Student: The target is a bacterial IPT/TIG domain-containing protein, or possibly one domain of it, with this sequence: MRKLAATIVIMLIASCGGSGLDPYPNDVPTHSPPLITRIDPESASPGDTVTIYGLGYSIIPAYNLVTFGSVSAVADSYDFLDPGSDGEFEILTVVIPDDVEAGINPVMVTVHRITSNDDVSIDIIP

The starting design is a 63-residue minibinder: MEEEEERRRRRRMLEIILLKLISQYENAQNSKVADEILSKIIRIISKLERVEEEEEREMAEED

Predicted structure:
Amino acid sequence: MRKLAATIVIMLIASCGGSGLDPYPNDVPTHSPPLITRIDPESASPGDTVTIYGLGYSIIPAYNLVTFGSVSAVADSYDFLDPGSDGEFEILTVVIPDDVEAGINPVMVTVHRITSNDDVSIDIIP
Amino acid sequence: MEEEEERRRRRRMLEIILLKLISQYENAQNSKVADEILSKIIRIISKLERVEEEEEREMAEED
Repeated sequence: MRKLAATIVIMLIASCGGSGLDPYPNDVPTHSPPLITRIDPESASPGDTVTIYGLGYSIIPAYNLVTFGSVSAVADSYDFLDPGSDGEFEILTVVIPDDVEAGINPVMVTVHRITSNDDVSIDIIP
Repeated sequence: MEEEEERRRRRRMLEIILLKLISQYENAQNSKVADEILSKIIRIISKLERVEEEEEREMAEED
């Protein structure tokens, strides 16, 4: 049965479940540095929510610091993608801060003090 | 051939994401947080099962 590894993981999860513990445990290191592949939409305004695609993100949204040019915000949500997306396995959503400068701003994600590539940008429309 | 390598890479990435989720599930301090993480774990296990099924269909292409 090639599904044995998946079945074992399900059983382990059921065994390890559910204590009424603190909601924000120690963040665990990611396997790889954060990487941004694209941002959608590619142009937006302060106050809009954007989606950052890539990998290496923390599953705890607030541990993902998103920087637009020189202004930073923590992500609002984390999820993983359907496997149909090539090389884009994880997403973050974040609200563009009010004080981001108009025009093209590089976007970066910082997780566990490691900062992503900076070659993906968003056009900020005032 | 590139398609097989891409599928192996996708499976690796899904396994890495699964390990991150399991680690945070074990450290979850709140049952609401744990339930949210468990939901994602279940979804990713389903995706891994689909990847395994795709590999089985590809057995005829090994030669």

How does it sit on the target?

Tutor: The binder has two helices, but it settles into no reliable position, so we can't yet say what its residues touch. All the structures here are models, and every effect on binding is computed from them rather than measured. Each trial swaps binder residues and is compared with the baseline, the best design so far.

Student: The first trial takes Leu14 to Tyr, in the first helix. What happens?

Tutor: The swap is predicted to be neutral. The binder's placement is as uncertain with tyrosine as with leucine, and the starting design remains the baseline.

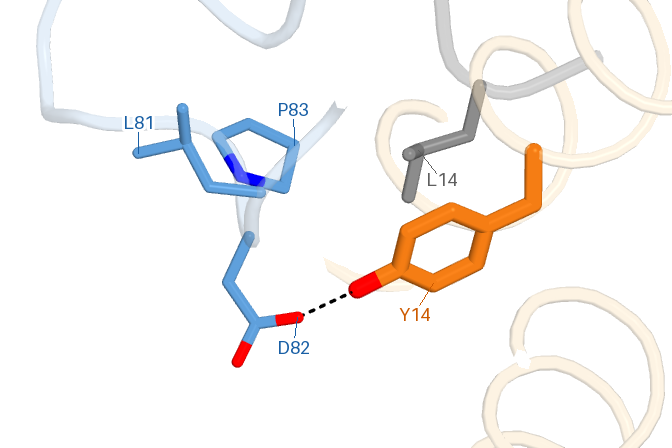
Leu14 to Tyr near target Leu81, Asp82 and Pro83, with the old side chain gray, the new one orange and the target's residues blue. Only one of the repeated predictions is pictured each time, with dashes for its possible hydrogen bonds; the discussion ignores those that don't recur across predictions.

Student: What about Leu14 to Tyr together with Arg12 to Glu, in the same helix?

Tutor: Computed binding stays about level, so neither is kept. In this model Tyr14 hydrogen-bonds to target Asp82 and rests against Pro83, while Glu12 finds no lasting partner. Plausible contacts alone don't guarantee a gain.

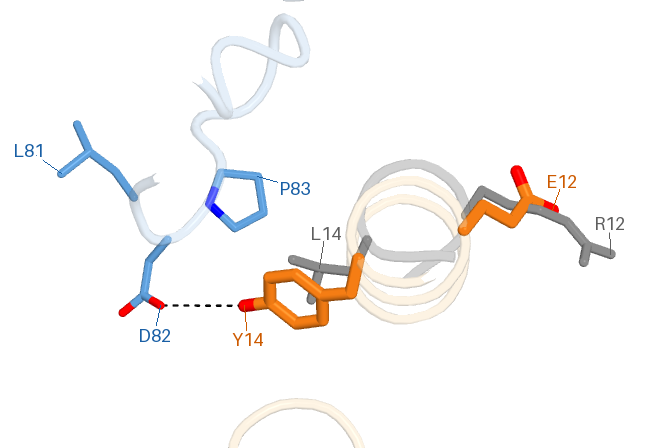
Leu14 to Tyr and Arg12 to Glu, shown with target Leu81, Asp82 and Pro83.

Student: And Leu38 to Phe with Glu52 to Asp, both in the second helix?

Tutor: That pair is predicted to be neutral. A bulkier hydrophobic residue and a shorter acid leave the binder's position unresolved, and the baseline stands.

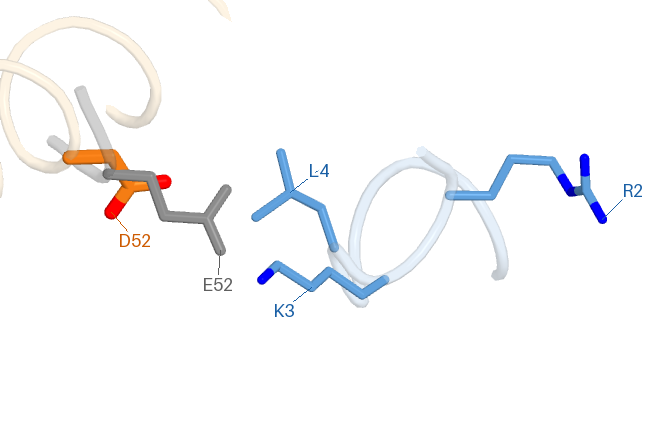
Glu52 to Asp, with target Arg2, Lys3 and Leu4.

Student: Next comes Leu14 to Ser with Lys40 to Arg, one swap in each helix.

Tutor: Computed binding goes down, and both are dropped. Serine gives up hydrophobic surface while arginine keeps the positive charge, but without a trustworthy pose before or after, the cause is unclear.

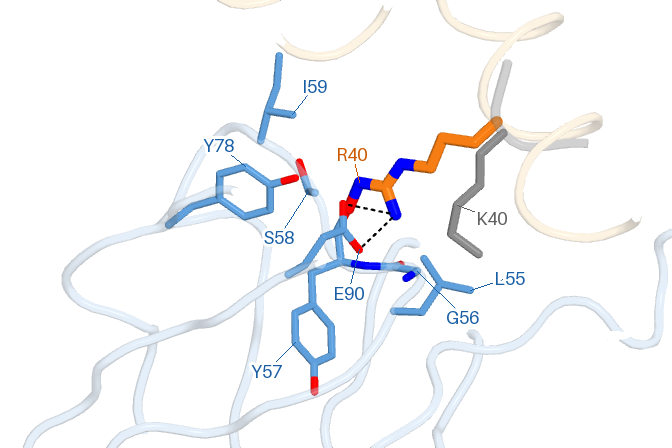
Lys40 to Arg, with the old binder laid onto the new pose near target Tyr57, Ile59, Tyr78 and Glu90.

Student: How do Arg10 to Lys and Leu18 to Glu fare in the first helix?

Tutor: They are predicted to be neutral and aren't carried forward. Lys10 lies against target Phe89, and Glu18 makes no consistent contact.

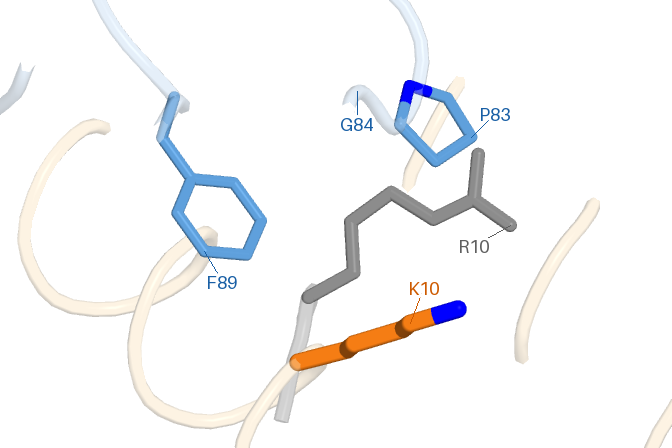
Arg10 to Lys beside target Pro83, Gly84 and Phe89.

Student: Then there is Arg9 to Tyr in the first helix, with Lys47 to Met in the second.

Tutor: This pair is predicted to be beneficial and becomes the new baseline. The binder now has a defined pose, with Tyr9 against target Phe89 and Met47 against target Phe80, Leu81 and Asp82. Both swaps replace a charged side chain with one better suited to hydrophobic packing, which may favor these aromatic patches. They arrive together, so neither gets sole credit.

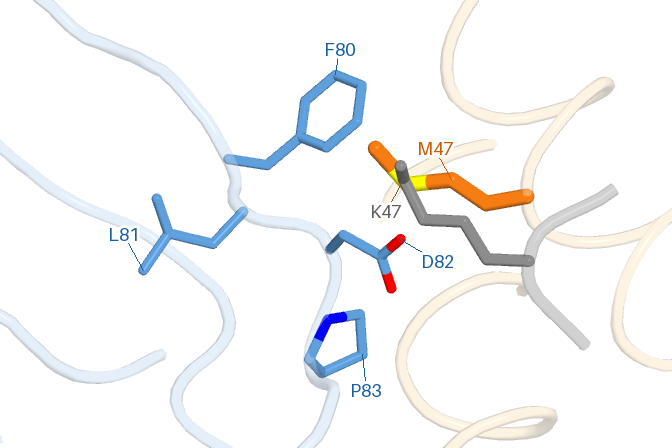
Lys47 to Met beside target Phe80, Leu81, Asp82 and Pro83.

Student: In that baseline, Gln24 of the first helix touches target Ile59. What does Gln24 to Leu do?

Tutor: Computed binding goes down, so glutamine stays. The pose becomes uncertain again, leaving no contacts to explain the loss. Leucine looks like a natural partner for isoleucine, but this spot may need a side chain with a polar tip.

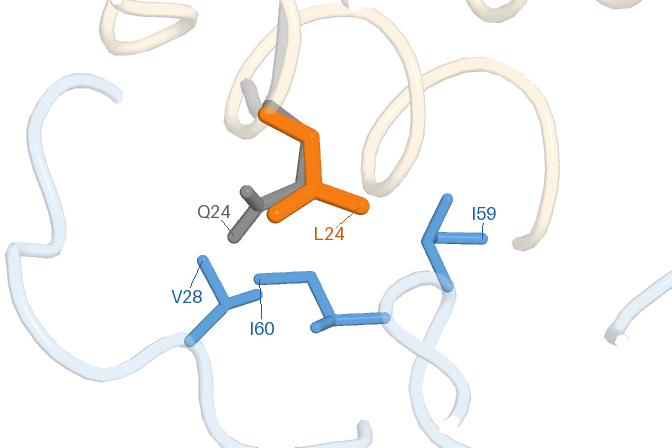
Gln24 to Leu, with the variant laid onto the earlier design's pose near target Val28, Ile59 and Ile60.

Student: Arg12 has no regular partner on the target. What about Arg12 to Glu alone?

Tutor: Reversing that charge is predicted to be neutral here, and it isn't kept. The binder shifts, but Glu12 also stays out of steady contact.

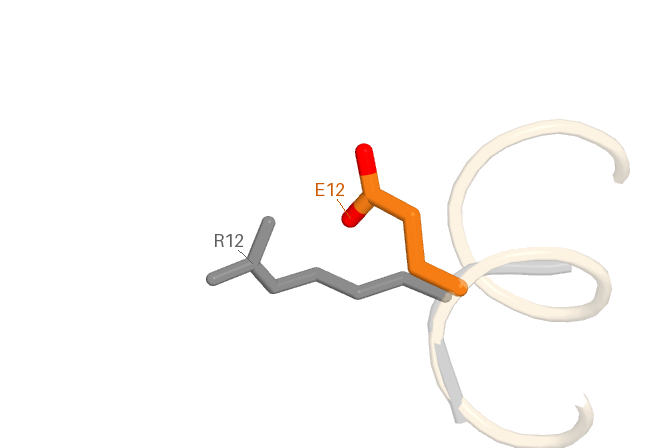
Arg12 to Glu, with the old binder laid onto the new pose and no target residue close enough to draw.

Student: Leu14 now rests on target Pro83. What does Leu14 to Tyr do on this baseline?

Tutor: Computed binding goes up sharply, and Tyr14 joins the baseline. It hydrogen-bonds to the backbone of target Gly84 and packs against Phe89. As the pose adjusts, binder Arg10 moves from target Pro83 to Gly84, and binder Met13 leaves target Leu55.

Tyrosine seems to suit this loop by offering both a ring for packing and a hydroxyl for hydrogen bonding. The same swap did nothing for the starting design, so its value probably depends on the placement that came with Tyr9 and Met47.

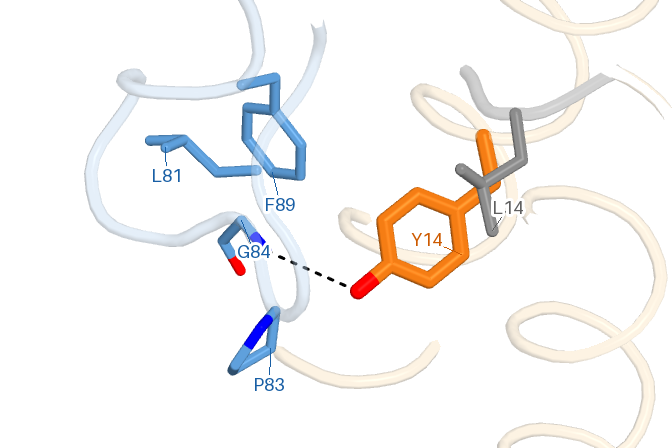
Leu14 to Tyr among target Leu81, Pro83, Gly84 and Phe89.

Student: With Tyr14 in place, Arg12 still has no steady contact. How does Arg12 to Glu fare now?

Tutor: It is predicted to be strongly deleterious, so arginine stays. Glu12 gains no partner, the pose shifts, and binder Ile22 meets target Ile13. These contacts don't explain the drop. Extra negative charge might be unwelcome near an acidic target, but the swap was neutral earlier, so any such effect must depend on the rest of the design.

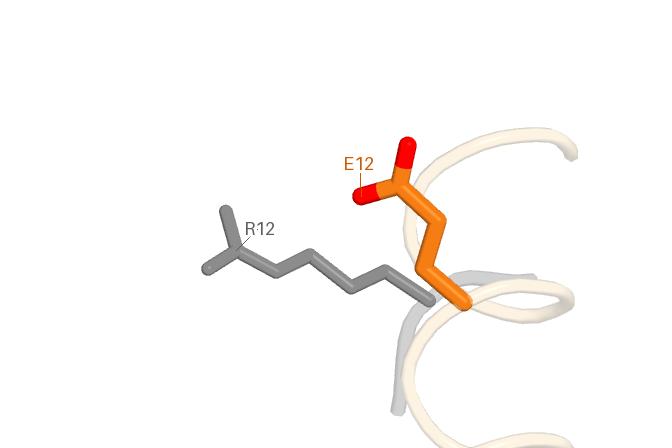
Arg12 to Glu, with no target residue near enough to show.

Student: In the second helix, Ile44 touches target Phe80, and Glu56 has no regular partner. What about Ile44 to Val with Glu56 to Trp?

Tutor: Computed binding goes down, and the baseline holds. Val44 still reaches Phe80, while Trp56 finds nothing lasting. In the shifted pose, binder Tyr14 gains a hydrogen bond to the backbone of target Leu81, but Met47 loses target Phe80 and Arg10 loses target Gly84. The smaller valine may loosen the packing around Phe80, though the tryptophan could also be responsible.

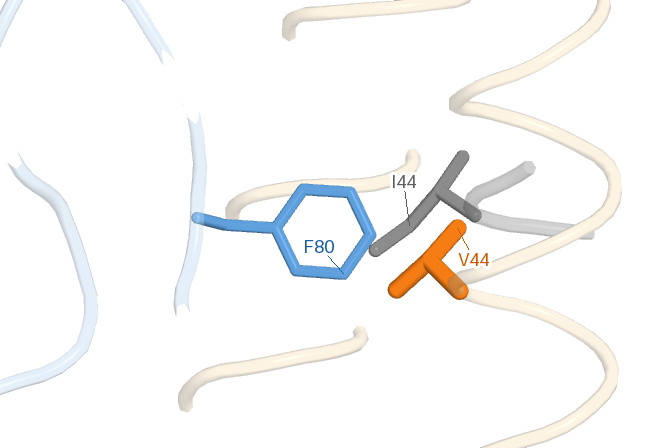
Ile44 to Val against target Phe80.

Student: Now take Arg12 to Glu with Glu52 to Met, where neither old residue has a steady contact.

Tutor: The combination is predicted to be strongly deleterious and is discarded. Neither new residue engages the target, the binder moves, and its Arg10 loses target Gly84. Glu12 alone was similarly costly on this baseline, so it could account for the loss.

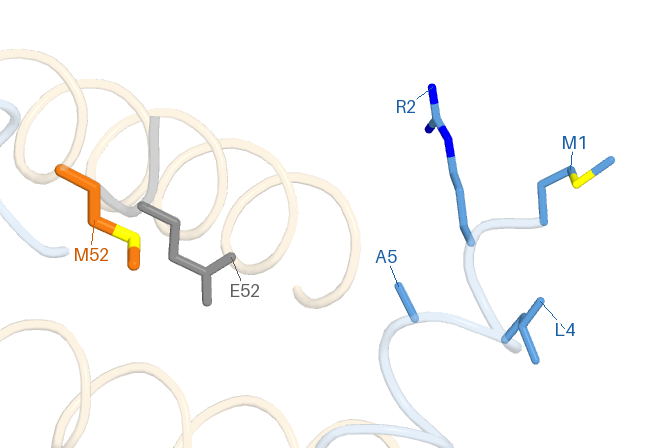
Glu52 to Met, with target Met1, Arg2, Leu4 and Ala5.

Student: Lys20, in the first helix, forms a salt bridge with target Glu90, hydrogen-bonds to the Tyr57 backbone and lies against Ile59. What happens with Lys20 to Asn?

Tutor: Computed binding goes down steeply, so lysine is retained. The pose shifts, and Asn20 keeps only the Ile59 contact. Being short and uncharged, it cannot form the salt bridge and probably can't reach the backbone. The site appears to need both length and positive charge.

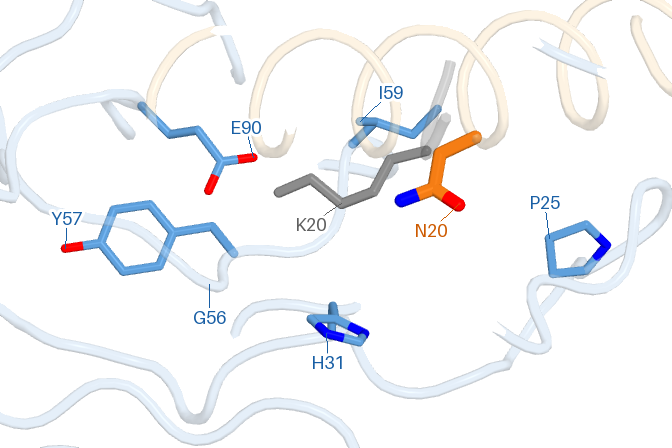
Lys20 to Asn, with nearby target residues including Tyr57, Ile59 and Glu90.

Student: What about Val33 to Phe with Glu52 to Met? Both are second-helix positions without a consistent partner.

Tutor: They are predicted to be neutral, leaving the baseline as it is. Phe33 reaches target Ile60, and the shifted pose brings binder Ser23 against target Val28, while Met52 stays unengaged. The added contacts bring no net gain.

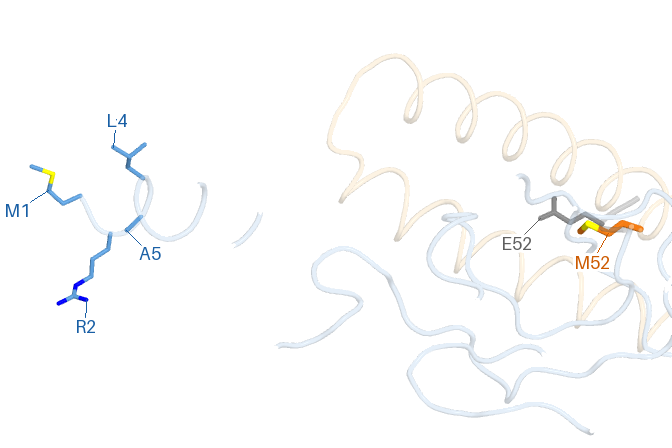
Glu52 to Met near target Met1, Arg2, Leu4 and Ala5.

Student: Tyr9 and Tyr14 both touch target Phe89, and Tyr14 also bonds to the Gly84 backbone. How about Tyr9 to Phe with Tyr14 to Trp?

Tutor: That is predicted to be strongly deleterious, and both tyrosines stay. The new rings still meet Phe89, and Trp14 also touches target Asp82 and Pro83, but the Gly84 hydrogen bond is gone. With the shift, binder Arg10 leaves Gly84 and Lys20 picks up target Val28. Losing the hydrogen bond is a plausible cause, although tryptophan's bulk or the missing hydroxyl at position 9 may contribute.

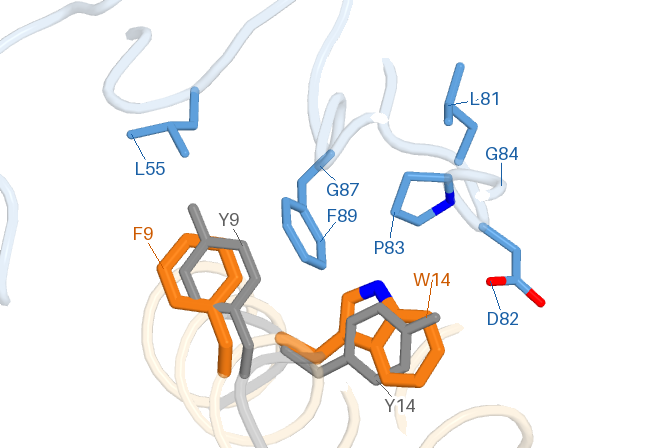
Tyr14 to Trp and Tyr9 to Phe, with target residues including Asp82, Pro83, Gly84 and Phe89.

Student: Lys40 lies along target Tyr78, Asp79 and Phe80, and Arg50 forms a salt bridge with target Asp82. What do Lys40 to Ile and Arg50 to Pro do?

Tutor: Computed binding goes down a long way, so neither is adopted. The binder no longer has a dependable pose. The swaps remove positive charge facing an acidic stretch, and proline tends to disrupt helices. Either effect could matter, and this trial can't separate them.

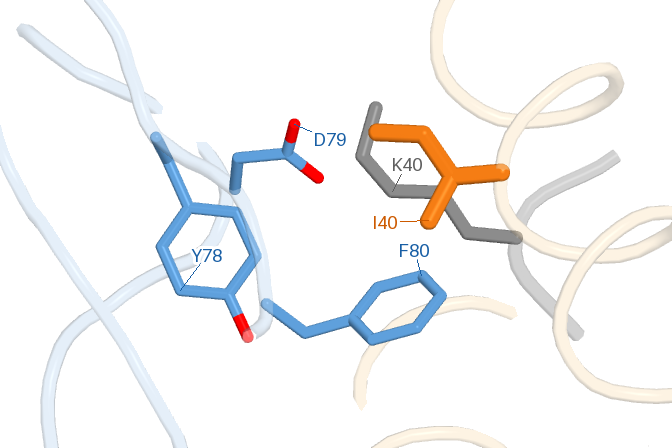
Lys40 to Ile beside target Tyr78, Asp79 and Phe80.

Student: And Glu15 to Met in the first helix, with Val33 to Phe? Neither old residue holds a steady contact.

Tutor: Together they are predicted to be beneficial, and both enter the baseline. The pose shifts and Phe33 packs against target Ile60, while Met15 has no regular partner. Phe33 made that contact alongside Met52 without a gain, so it can't simply take the credit. Removing the negative charge at position 15 may help, but neither swap appears alone.

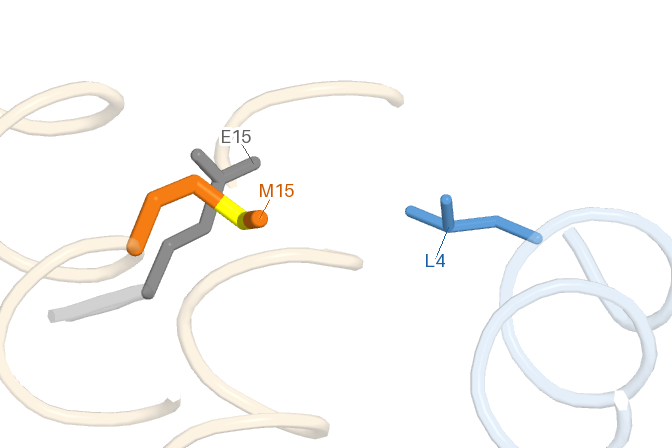
Glu15 to Met near target Leu4.

Student: Which design comes out best overall?

Tutor: The one from that last trial, with Tyr9, Tyr14, Met15, Phe33 and Met47. Its predicted binding is far better than the start's, and its modeled interface is well defined. Its sequence is: MEEEEERRYRRRMYMIILLKLISQYENAQNSKFADEILSKIIRIISMLERVEEEEEREMAEED

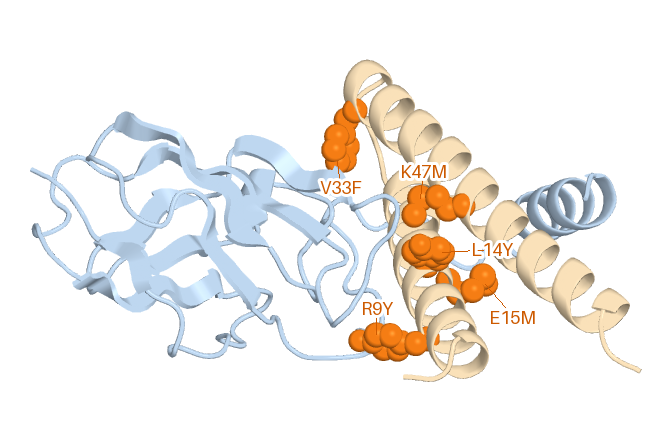
The whole final complex, with the target pale blue, the binder pale orange and the side chains that differ from the start as orange spheres.

Student: So what does this target want from a binder?

Tutor: The predictions favor hydrophobic packing around its aromatic residues, with positive charges facing its acids. Binder Tyr9, Arg10, Met13 and Tyr14 gather around target Phe89, and position 14 does best as a tyrosine that can also bond to the Gly84 backbone. Hydrophobic Ile17, Ile44 and Met47 cover target Phe80, while Leu21, Gln24 and Phe33 meet the target's Ile59 and Ile60 patch.

Long, positive side chains supply the rest: Lys20 for target Glu90 and the Tyr57 backbone, Lys40 and Arg43 near target Asp79, and Arg50 for target Asp82. Of these, only Lys20 is tested alone, and several of the packing roles rest on the final model only.

The predictions argue against asparagine at binder position 20, leucine at 24 and, once Tyr14 is in place, glutamate at 12. They also disfavor replacing both tyrosines with other aromatics, combining Val44 with Trp56, and combining Ile40 with Pro50. Because a swap's computed effect can change with the baseline, it is worth checking again once the pose settles.